Mutational analysis of an antibody Fv designed against N-(5'-phosphoribosyl)anthranilate isomerase

The starting design was an antibody Fv whose heavy chain (HC) and light chain (LC) sat across a helical stretch and the adjoining loop and strand of N-(5'-phosphoribosyl)anthranilate isomerase from Rhodobacterales. Nothing was measured experimentally; all structures and binding effects were computed.

Target sequence: MAILPAHITPDRWLAQIFASQEAMGGDVVKRKIRDVERLVGRDAFVSAAARRGFQVVENDRHFVIFCNGQPIRRVR

Starting design: VH: QVQLVQSGAEVKKPGASVKVSCKASGYTFTDSYMHWVRQAPGQGLEWMGRINPDFDSTKYAPRLQDRVTMTRDTSTSTVYMELSSLRSEDTAVYYCARSEPNGIAYWGQGTTVTVSS VL: DVVMTQSPLSLPVTLGQPASISCKSSQSLLYEGDINALNWFQQRPGQSPRRLIYWASERDSGVPDRFSGSGSGTDFTLKISRVEAEDVGVYYCMQMYNGLQTFGQGTRLEIK

Co-folded model of the target and the binder:
């Protein structure tokens, strides 16, 4: 999650999420909604997740990205 | 300043277990995966697994998954790797390594584990 | 399981000359068209490994520009345009496809 360069392109920022070892490994990734909207925009982010078949939910100040094709089931 | 400080050298007998610690400082502990990689004397690098300290989730190398356990303590910013049923071929330097999204980036100093009868 | 095969395993080089190290993967590491799940590391004698290259071709911060990575899919190359004395060590490729990591066997670079 560290911010590396002073100006990073939206495509490169998206790659740090969706071409990350977390995403490649099917893990769950959490990102601040404010950062997503400021750096890439909500629509670009949602499209990137959708292209990969990943489900995304909002919780409080975060997006939670499920980087796999498995169903999400609400337990409570 | 980012640091990964590992516990000291260990000497073990075959059949025993070893638990190596890796204390992280200088960054937010839960923001990064921690990996474990080992290197037998004169040999190459072997990835053992990683832990996501935020969700306490793990993934292990298939060859080791029956013998390795990784845990963390967020209150001390410490990751642990435990390897059970030790054999002489487990003699190696064990590294913890912090990842970035694009791969393993920063490495600890290494911990030598010697397994001998 | 993804197998990573490096060649050569031993690479003696004259100072100032180029060096080239090959890494081949048993399956494609190509992700999203132009991102390959491959890293290169350098391990100097007596030291912990250091990352040189990520995503097959992106140089890590602080890595001299004489190091470059190329390749896609299954075939990858690390090049050093002019070998310096400090480049002595073992070089590893590592795949990170599917969230599992596998290192190549290593290539020992020596000054002859």
């Amino acid at each position: 999650m560290a911010i590396l360069p002073a100006h990073i392109t939206p495509d490169r920022w998206l790659a740090q999420i969706f071409a990350s070892q977390e995403a490649m490994g099917g893990d769950v990734v959490k990102r601040k909604i404010r950062d997503v909207e400021r750096l890439v925009g909500r629509d670009a982010f949602v499209s990137a997740a959708a292209r990969r078949g990943f489900q995304v939910v909002e919780n409080d100040r975060h997006f939670v990205i499920f980087c796999n094709g498995q169903p999400i089931r609400r337990v409570r | 300043q980012v640091q990964l400080v590992q516990s000291g050298a260990e000497v073990k007998k075959p059949g025993a277990s070893v638990k190596v610690s890796c204390k992280a400082s200088g960054y937010t502990f839960t923001d990064s995966y921690m990996h474990w990689v080992r290197q037998a004397p004169g040999q190459g690098l072997e990835w053992m697994g990683r832990i996501n300290p935020d969700f306490d989730s793990t993934k292990y190398a298939p060859r080791l998954q029956d013998r390795v356990t990784m845990t963390r303590d967020t209150s001390t910013s410490t990751v642990y790797m435990e390897l059970s049923s030790l054999r002489s071929e487990d003699t190696a330097v064990y590294y913890c390594a912090r990842s970035e999204p694009n791969g393993i980036a920063y490495w600890g100093q290494g911990t030598t584990v010697t397994v001998s009868s | 399981d993804v197998v990573m095969t490096q060649s050569p395993l031993s690479l003696p080089v004259t100072l100032g000359q180029p060096a080239s190290i090959s890494c081949k993967s048993s399956q494609s590491l190509l992700y999203e068209g132009d991102i390959n799940a491959l890293n290169w590391f350098q391990q100097r004698p007596g030291q912990s490994p250091r990352r040189l290259i990520y995503w097959a071709s992106e140089r890590d911060s602080g890595v001299p520009d004489r190091f470059s990575g190329s390749g896609s899919g299954t075939d990858f190359t690390l090049k050093i345009s002019r070998v310096e004395a400090e480049d002595v060590g073992v070089y590893y490729c590592m795949q990170m496809y599917n969230g599992l990591q596998t290192f190549g066997q290593g290539t020992r670079l020596e000054i002859k």

Numbering is sequential along each chain, and residues without an HC or LC label belong to the target. HC H35, HC S99 and the CDR-H3 backbone hydrogen-bonded to Q21, while HC Y33, HC R50 and HC N52 converged on D27. LC Y31, LC I35, LC A37 and LC M96 covered the hydrophobic patch of A19 and M24. LC E32 and LC E58 formed salt bridges with target R52 and R12, respectively. Each mutant was compared with its parent, the best design at that point, which was retained unless stated otherwise.

(1) HC Y33K/LC Y97F was predicted to be damaging. The HC Y33 ring had rested against Q21, E22 and D27 and hydrogen-bonded to D27, whereas LC Y97 had no stable contact. Loss of that ring was the likelier cause, although the mutant could not be placed reliably on the target.

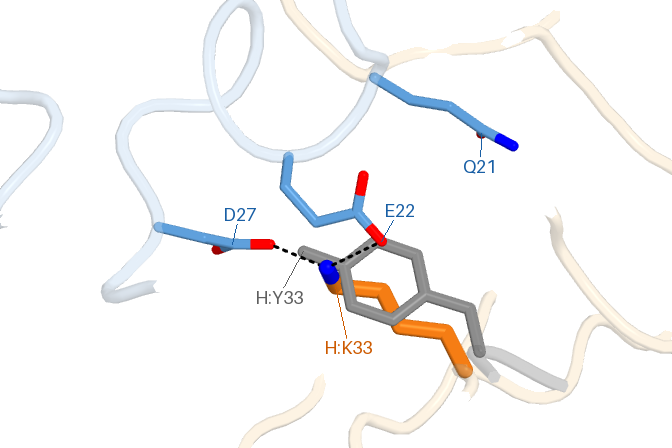
HC Y33K beside target Q21, E22 and D27, with the old side chain in gray, the new in orange and target residues in blue. Only one of the repeated predictions is pictured each time, with dashes for its possible hydrogen bonds; the text goes by what most predictions agree on, which may be fewer bonds.

(2) HC N52R/LC E32D improved predicted binding and became the parent. The longer, cationic HC R52 replaced a hydrogen bond to D27 with packing and a salt bridge, and also bonded to the V28 backbone. LC D32 kept the salt bridge to target R52 and packed against it. Together these gains apparently outweighed losing the HC D54 salt bridge to K30 and LC M96 packing on Q21.

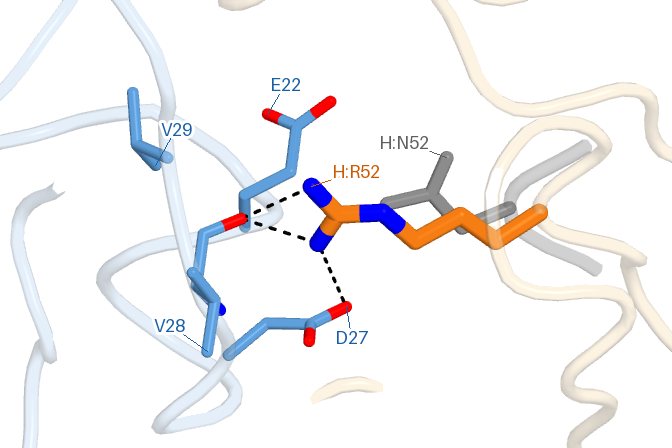
HC N52R with target E22, D27, V28 and V29.

(3) HC E100L/LC G33M was predicted to be neutral. HC position 100 bonded to Q21 through its backbone, which leucine did as well, and neither residue at LC position 33 engaged the target steadily.

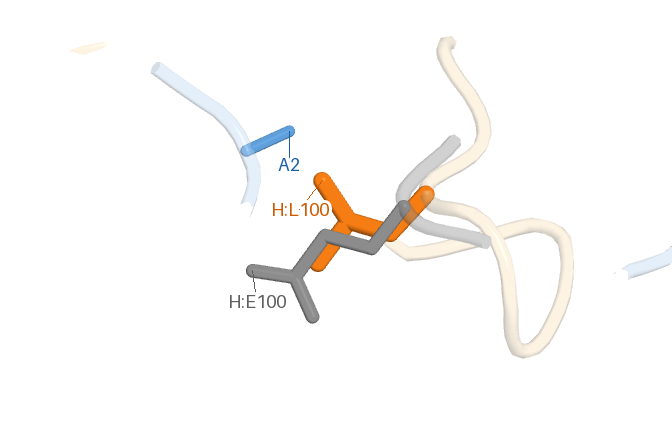
HC E100L with target A2.

(4) With HC Y33V/HC S99N, predicted affinity was lower. Valine still packed against E22 but lost the tyrosine's contacts with Q21 and D27, and HC N99 bonded to E22 instead of Q21. The HC E100 backbone bond to Q21 and HC P101 packing on S20 also disappeared. New LC hydrogen bonds to F18 and Q21 apparently did not compensate.

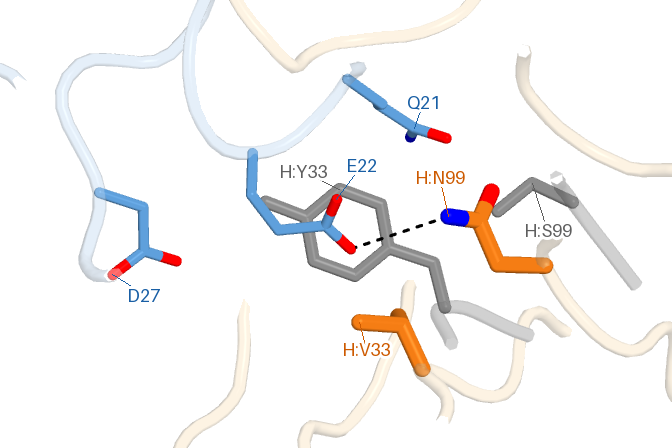
HC Y33V/HC S99N with target Q21, E22 and D27.

(5) HC Y33T/HC G103N was predicted to be deleterious. Threonine offered only a hydrogen bond to E22, and HC N103 lost the glycine's faint contact with Q21. HC N102 took over the S20 and Q21 contacts of HC P101, while HC E100 released Q21, suggesting an unfavorable shift of CDR-H3.

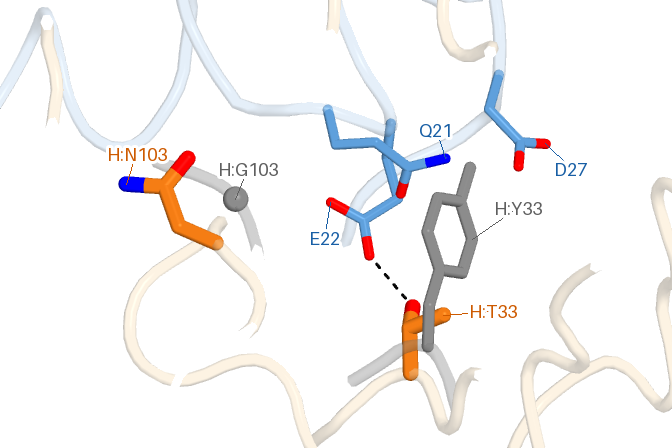
HC Y33T/HC G103N with target Q21, E22 and D27.

(6) HC Y33N/LC Y97W reduced predicted binding. Asparagine bonded to E22 in place of the tyrosine's broader contacts, and HC H35 lost its bond to Q21. LC Y97 had grazed M24, but the larger tryptophan found no steady partner.

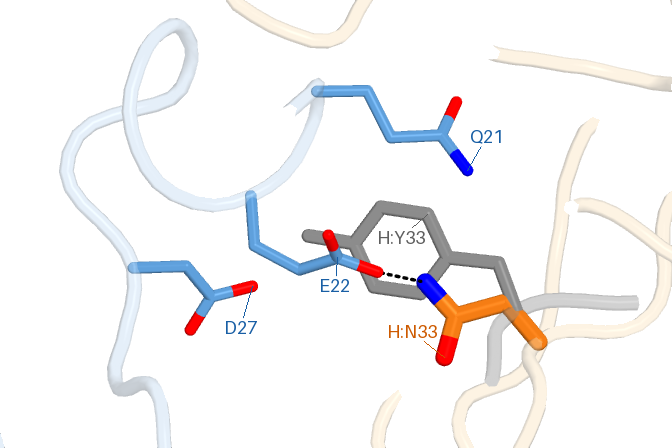
HC Y33N with target Q21, E22 and D27.

(7) For HC R52N/LC Y31G, predicted affinity was lower. The reversion gave up the D27 salt bridge and V28 backbone bond, although HC D54 regained K30. Glycine removed the ring that had covered A19 and M24, and LC M96 moved from M24 to Q21. Either the polar or the hydrophobic losses could have been responsible.

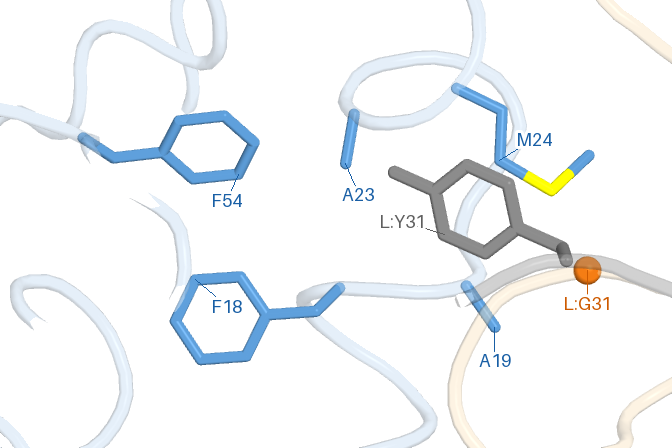
LC Y31G with target F18, A19, A23 and M24.

(8) HC Y33N/HC R52H/LC E58D was predicted to be damaging. HC N33 contacted only E22 and HC H52 merely brushed V28, so neither held D27 any longer. The shorter LC D58 preserved the salt bridge to R12, pointing to the HC mutations as the probable cause.

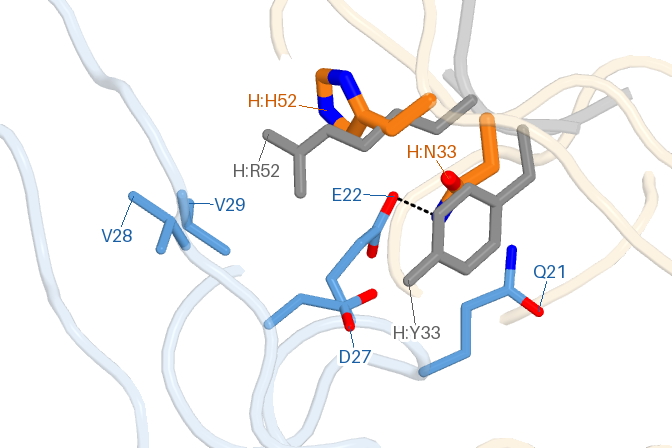
HC Y33N/HC R52H with target Q21, E22, D27 and V28.

(9) HC R52P/LC I35M sharply reduced predicted binding. The parent residues had engaged D27 and V28 (HC R52) and A19 (LC I35), but no dependable complex was obtained for comparison. Proline cannot form the arginine's salt bridge and may also have distorted CDR-H2.

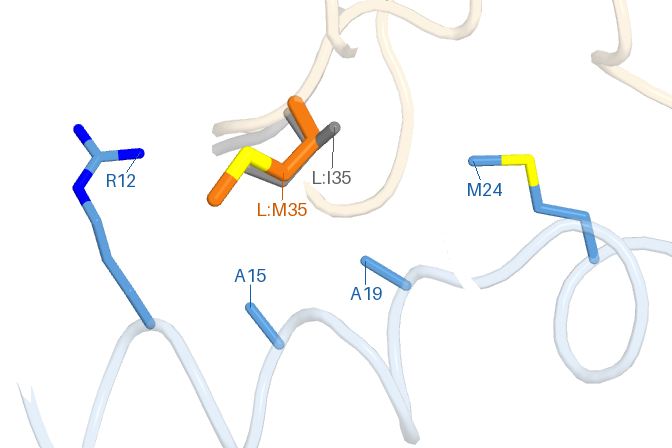
LC I35M with target R12, A15, A19 and M24.

(10) HC Y33A/HC G103E/LC A37Y was predicted to be strongly deleterious, and its binding mode was uncertain. Alanine removed the ring lying against Q21 and E22. Large side chains also replaced HC G103 beside Q21 and LC A37 against M24, where they may have crowded the interface.

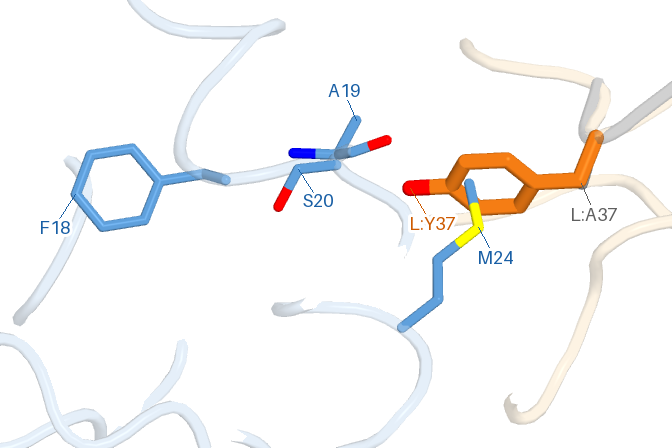
LC A37Y, laid onto the parent's pose, with target F18, A19, S20 and M24.

(11) HC I104V/LC W55Y gave lower predicted affinity. HC position 104 remained marginal to Q21. LC W55 had packed against R12 and A15, whereas the smaller tyrosine only skimmed A15, Q16, A19 and S20, so the broad indole probably suited this helix face better. HC E100 and HC P101 also lost their respective contacts with Q21 and S20.

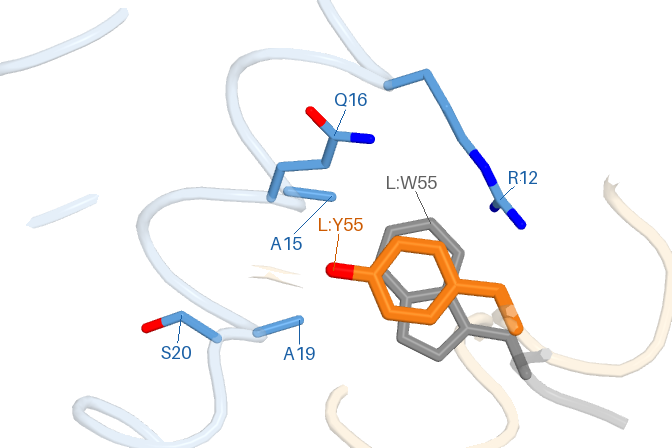
LC W55Y with target R12, A15, Q16, A19 and S20.

(12) With HC R52N/LC Y31F/LC D34G, predicted binding was reduced. Phenylalanine preserved the packing against A19 and M24, and LC position 34 had no stable contact before or after. The clearest loss was at HC N52, which only grazed D27 and V28; recovery of the K30 salt bridge again seemed insufficient.

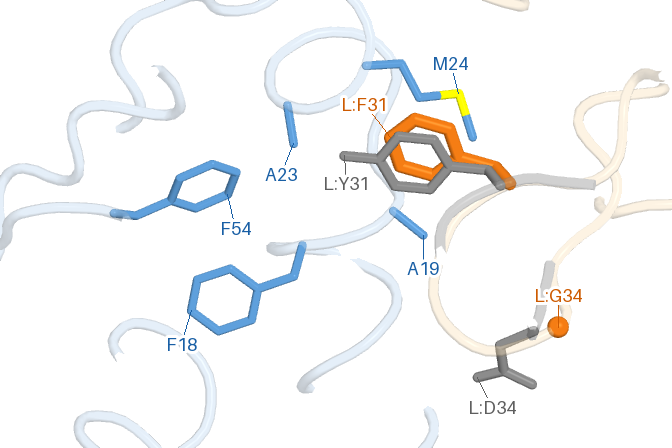
LC Y31F/LC D34G with target F18, A19, A23 and M24.

(13) HC R52N/LC D32Y/LC M96Y was predicted to be damaging. Besides the lost arginine contacts at D27 and V28, LC Y32 exchanged the salt bridge to target R52 for packing alone, against L14, A15 and R52. LC Y96 lay against Q21 rather than M24. Added aromatic surface apparently did not make up for the missing charge pairs.

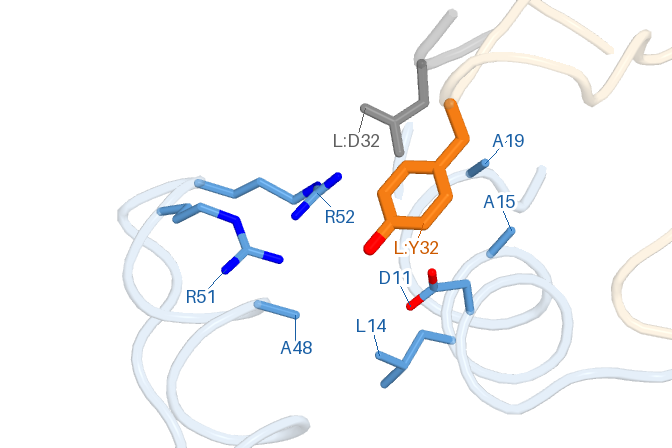
LC D32Y, with the parent laid onto the mutant's pose, near target L14, A15, R51 and R52.

(14) HC Y33F/HC G103D lowered predicted affinity. Lacking the hydroxyl, phenylalanine made no bond to D27 and packed only against E22. HC D103 found no steady partner, and the backbone bonds from HC E100 and HC P101 to Q21 were lost. The hydroxyl, the glycine or both may therefore have mattered.

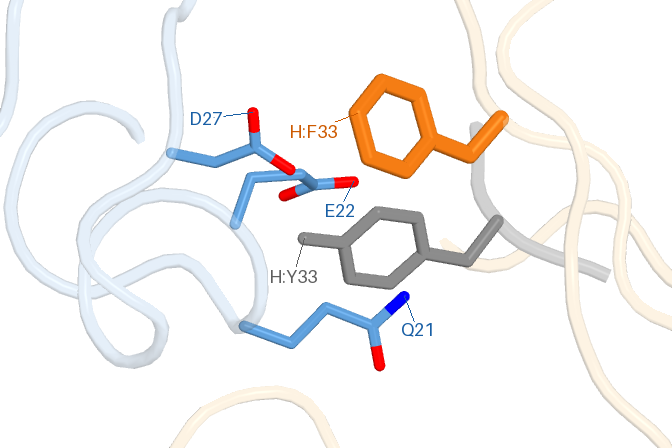
HC Y33F with target Q21, E22 and D27.

(15) HC E100L/HC N102D/LC Y97I was predicted to be advantageous and was carried forward. HC D102 hydrogen-bonded to Q16, where asparagine had made no stable contact, and LC M96 regained Q21. HC L100 kept the backbone bond to Q21, and LC I97 remained peripheral to M24. The Q16 bond was a plausible contributor but was not tested alone.

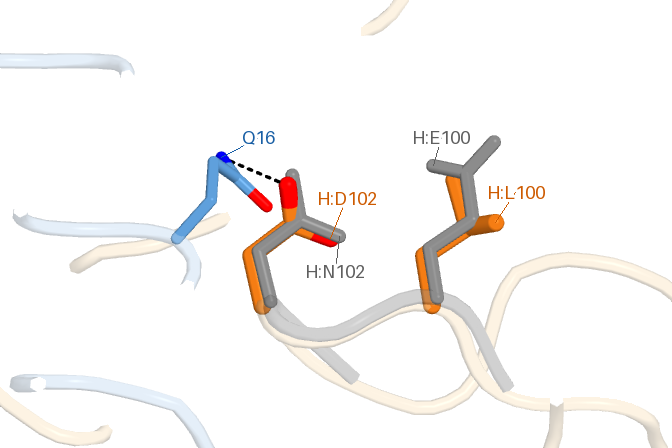
HC E100L/HC N102D with target Q16.

(16) For HC Y33K/HC R52N/LC I97F, predicted affinity was much lower. The mutant could not be positioned with confidence. Because LC I97 had scarcely met the target, the likelier cause was the joint removal of HC Y33 and HC R52, both partners of D27.

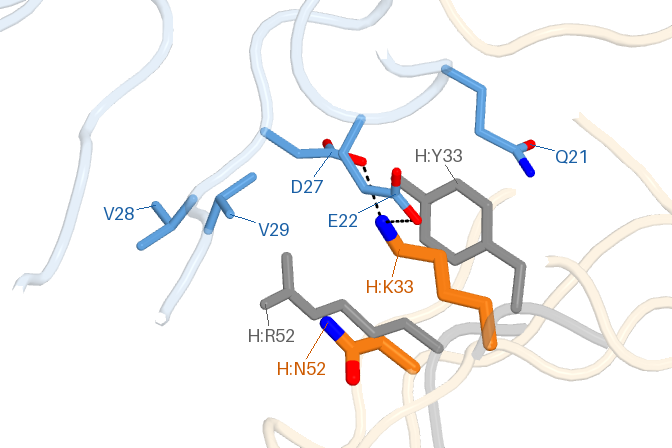
HC Y33K/HC R52N with target Q21, E22, D27 and V28.

(17) HC S99G/LC G33M was predicted to be beneficial, and both mutations were kept. Glycine gave up the serine's hydrogen bond to Q21, but the HC G103 backbone formed one instead, perhaps because the loop had more freedom. LC M33 added hydrophobic packing against L14 and A15, where glycine had none. It had not done so in mutant 3, so its contribution appeared to depend on the surrounding sequence.

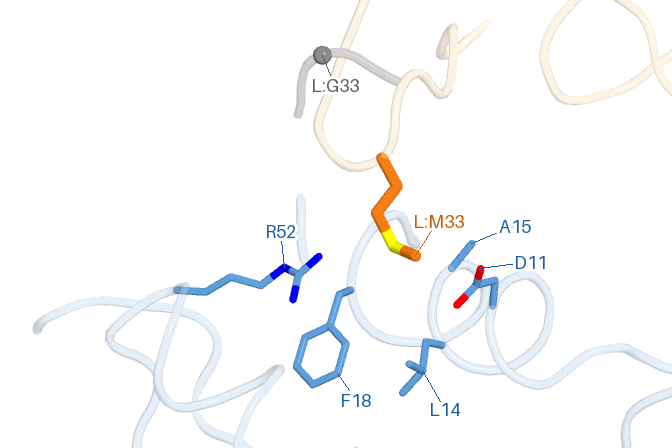
LC G33M, with the parent laid onto the mutant's pose, near target L14, A15, F18 and R52.

Mutant 17 was the best design overall, differing from the start by HC N52R/S99G/E100L/N102D and LC E32D/G33M/Y97I. Its predicted binding was greatly improved over the starting design, and its interface was modelled with moderate confidence.

Final design: VH: QVQLVQSGAEVKKPGASVKVSCKASGYTFTDSYMHWVRQAPGQGLEWMGRIRPDFDSTKYAPRLQDRVTMTRDTSTSTVYMELSSLRSEDTAVYYCARGLPDGIAYWGQGTTVTVSS VL: DVVMTQSPLSLPVTLGQPASISCKSSQSLLYDMDINALNWFQQRPGQSPRRLIYWASERDSGVPDRFSGSGSGTDFTLKISRVEAEDVGVYYCMQMINGLQTFGQGTRLEIK

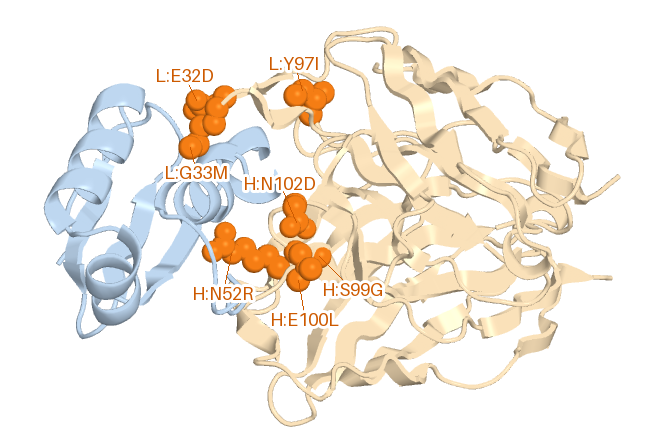
The final complex, with the target in pale blue, the binder in pale orange and side chains that differ from the start as orange spheres.

Overall, the predictions favored a binder that held Q21 and D27 in a polar network. Around D27 this meant tyrosine at HC 33, supplying both a ring and a hydroxyl, and arginines at HC 50 and HC 52. Q21 was served by HC H35 and the CDR-H3 backbone, with glycines at HC 99 and HC 103, while HC D102 reached Q16. The preferred LC covered the helical surface with aromatic residues at LC 31 and LC 55, nonpolar side chains at LC 33, LC 35 and LC 96, and a small one at LC 37. Acids at LC 32 and LC 58 paired with target R52 and R12.

The predictions disfavored every mutant that replaced HC Y33, HC R52 or HC G103, as well as those that removed the LC 31 ring, shrank LC W55, enlarged LC A37 or neutralized LC D32. Because mutations were always made in combination, these preferences at individual positions remain inferences.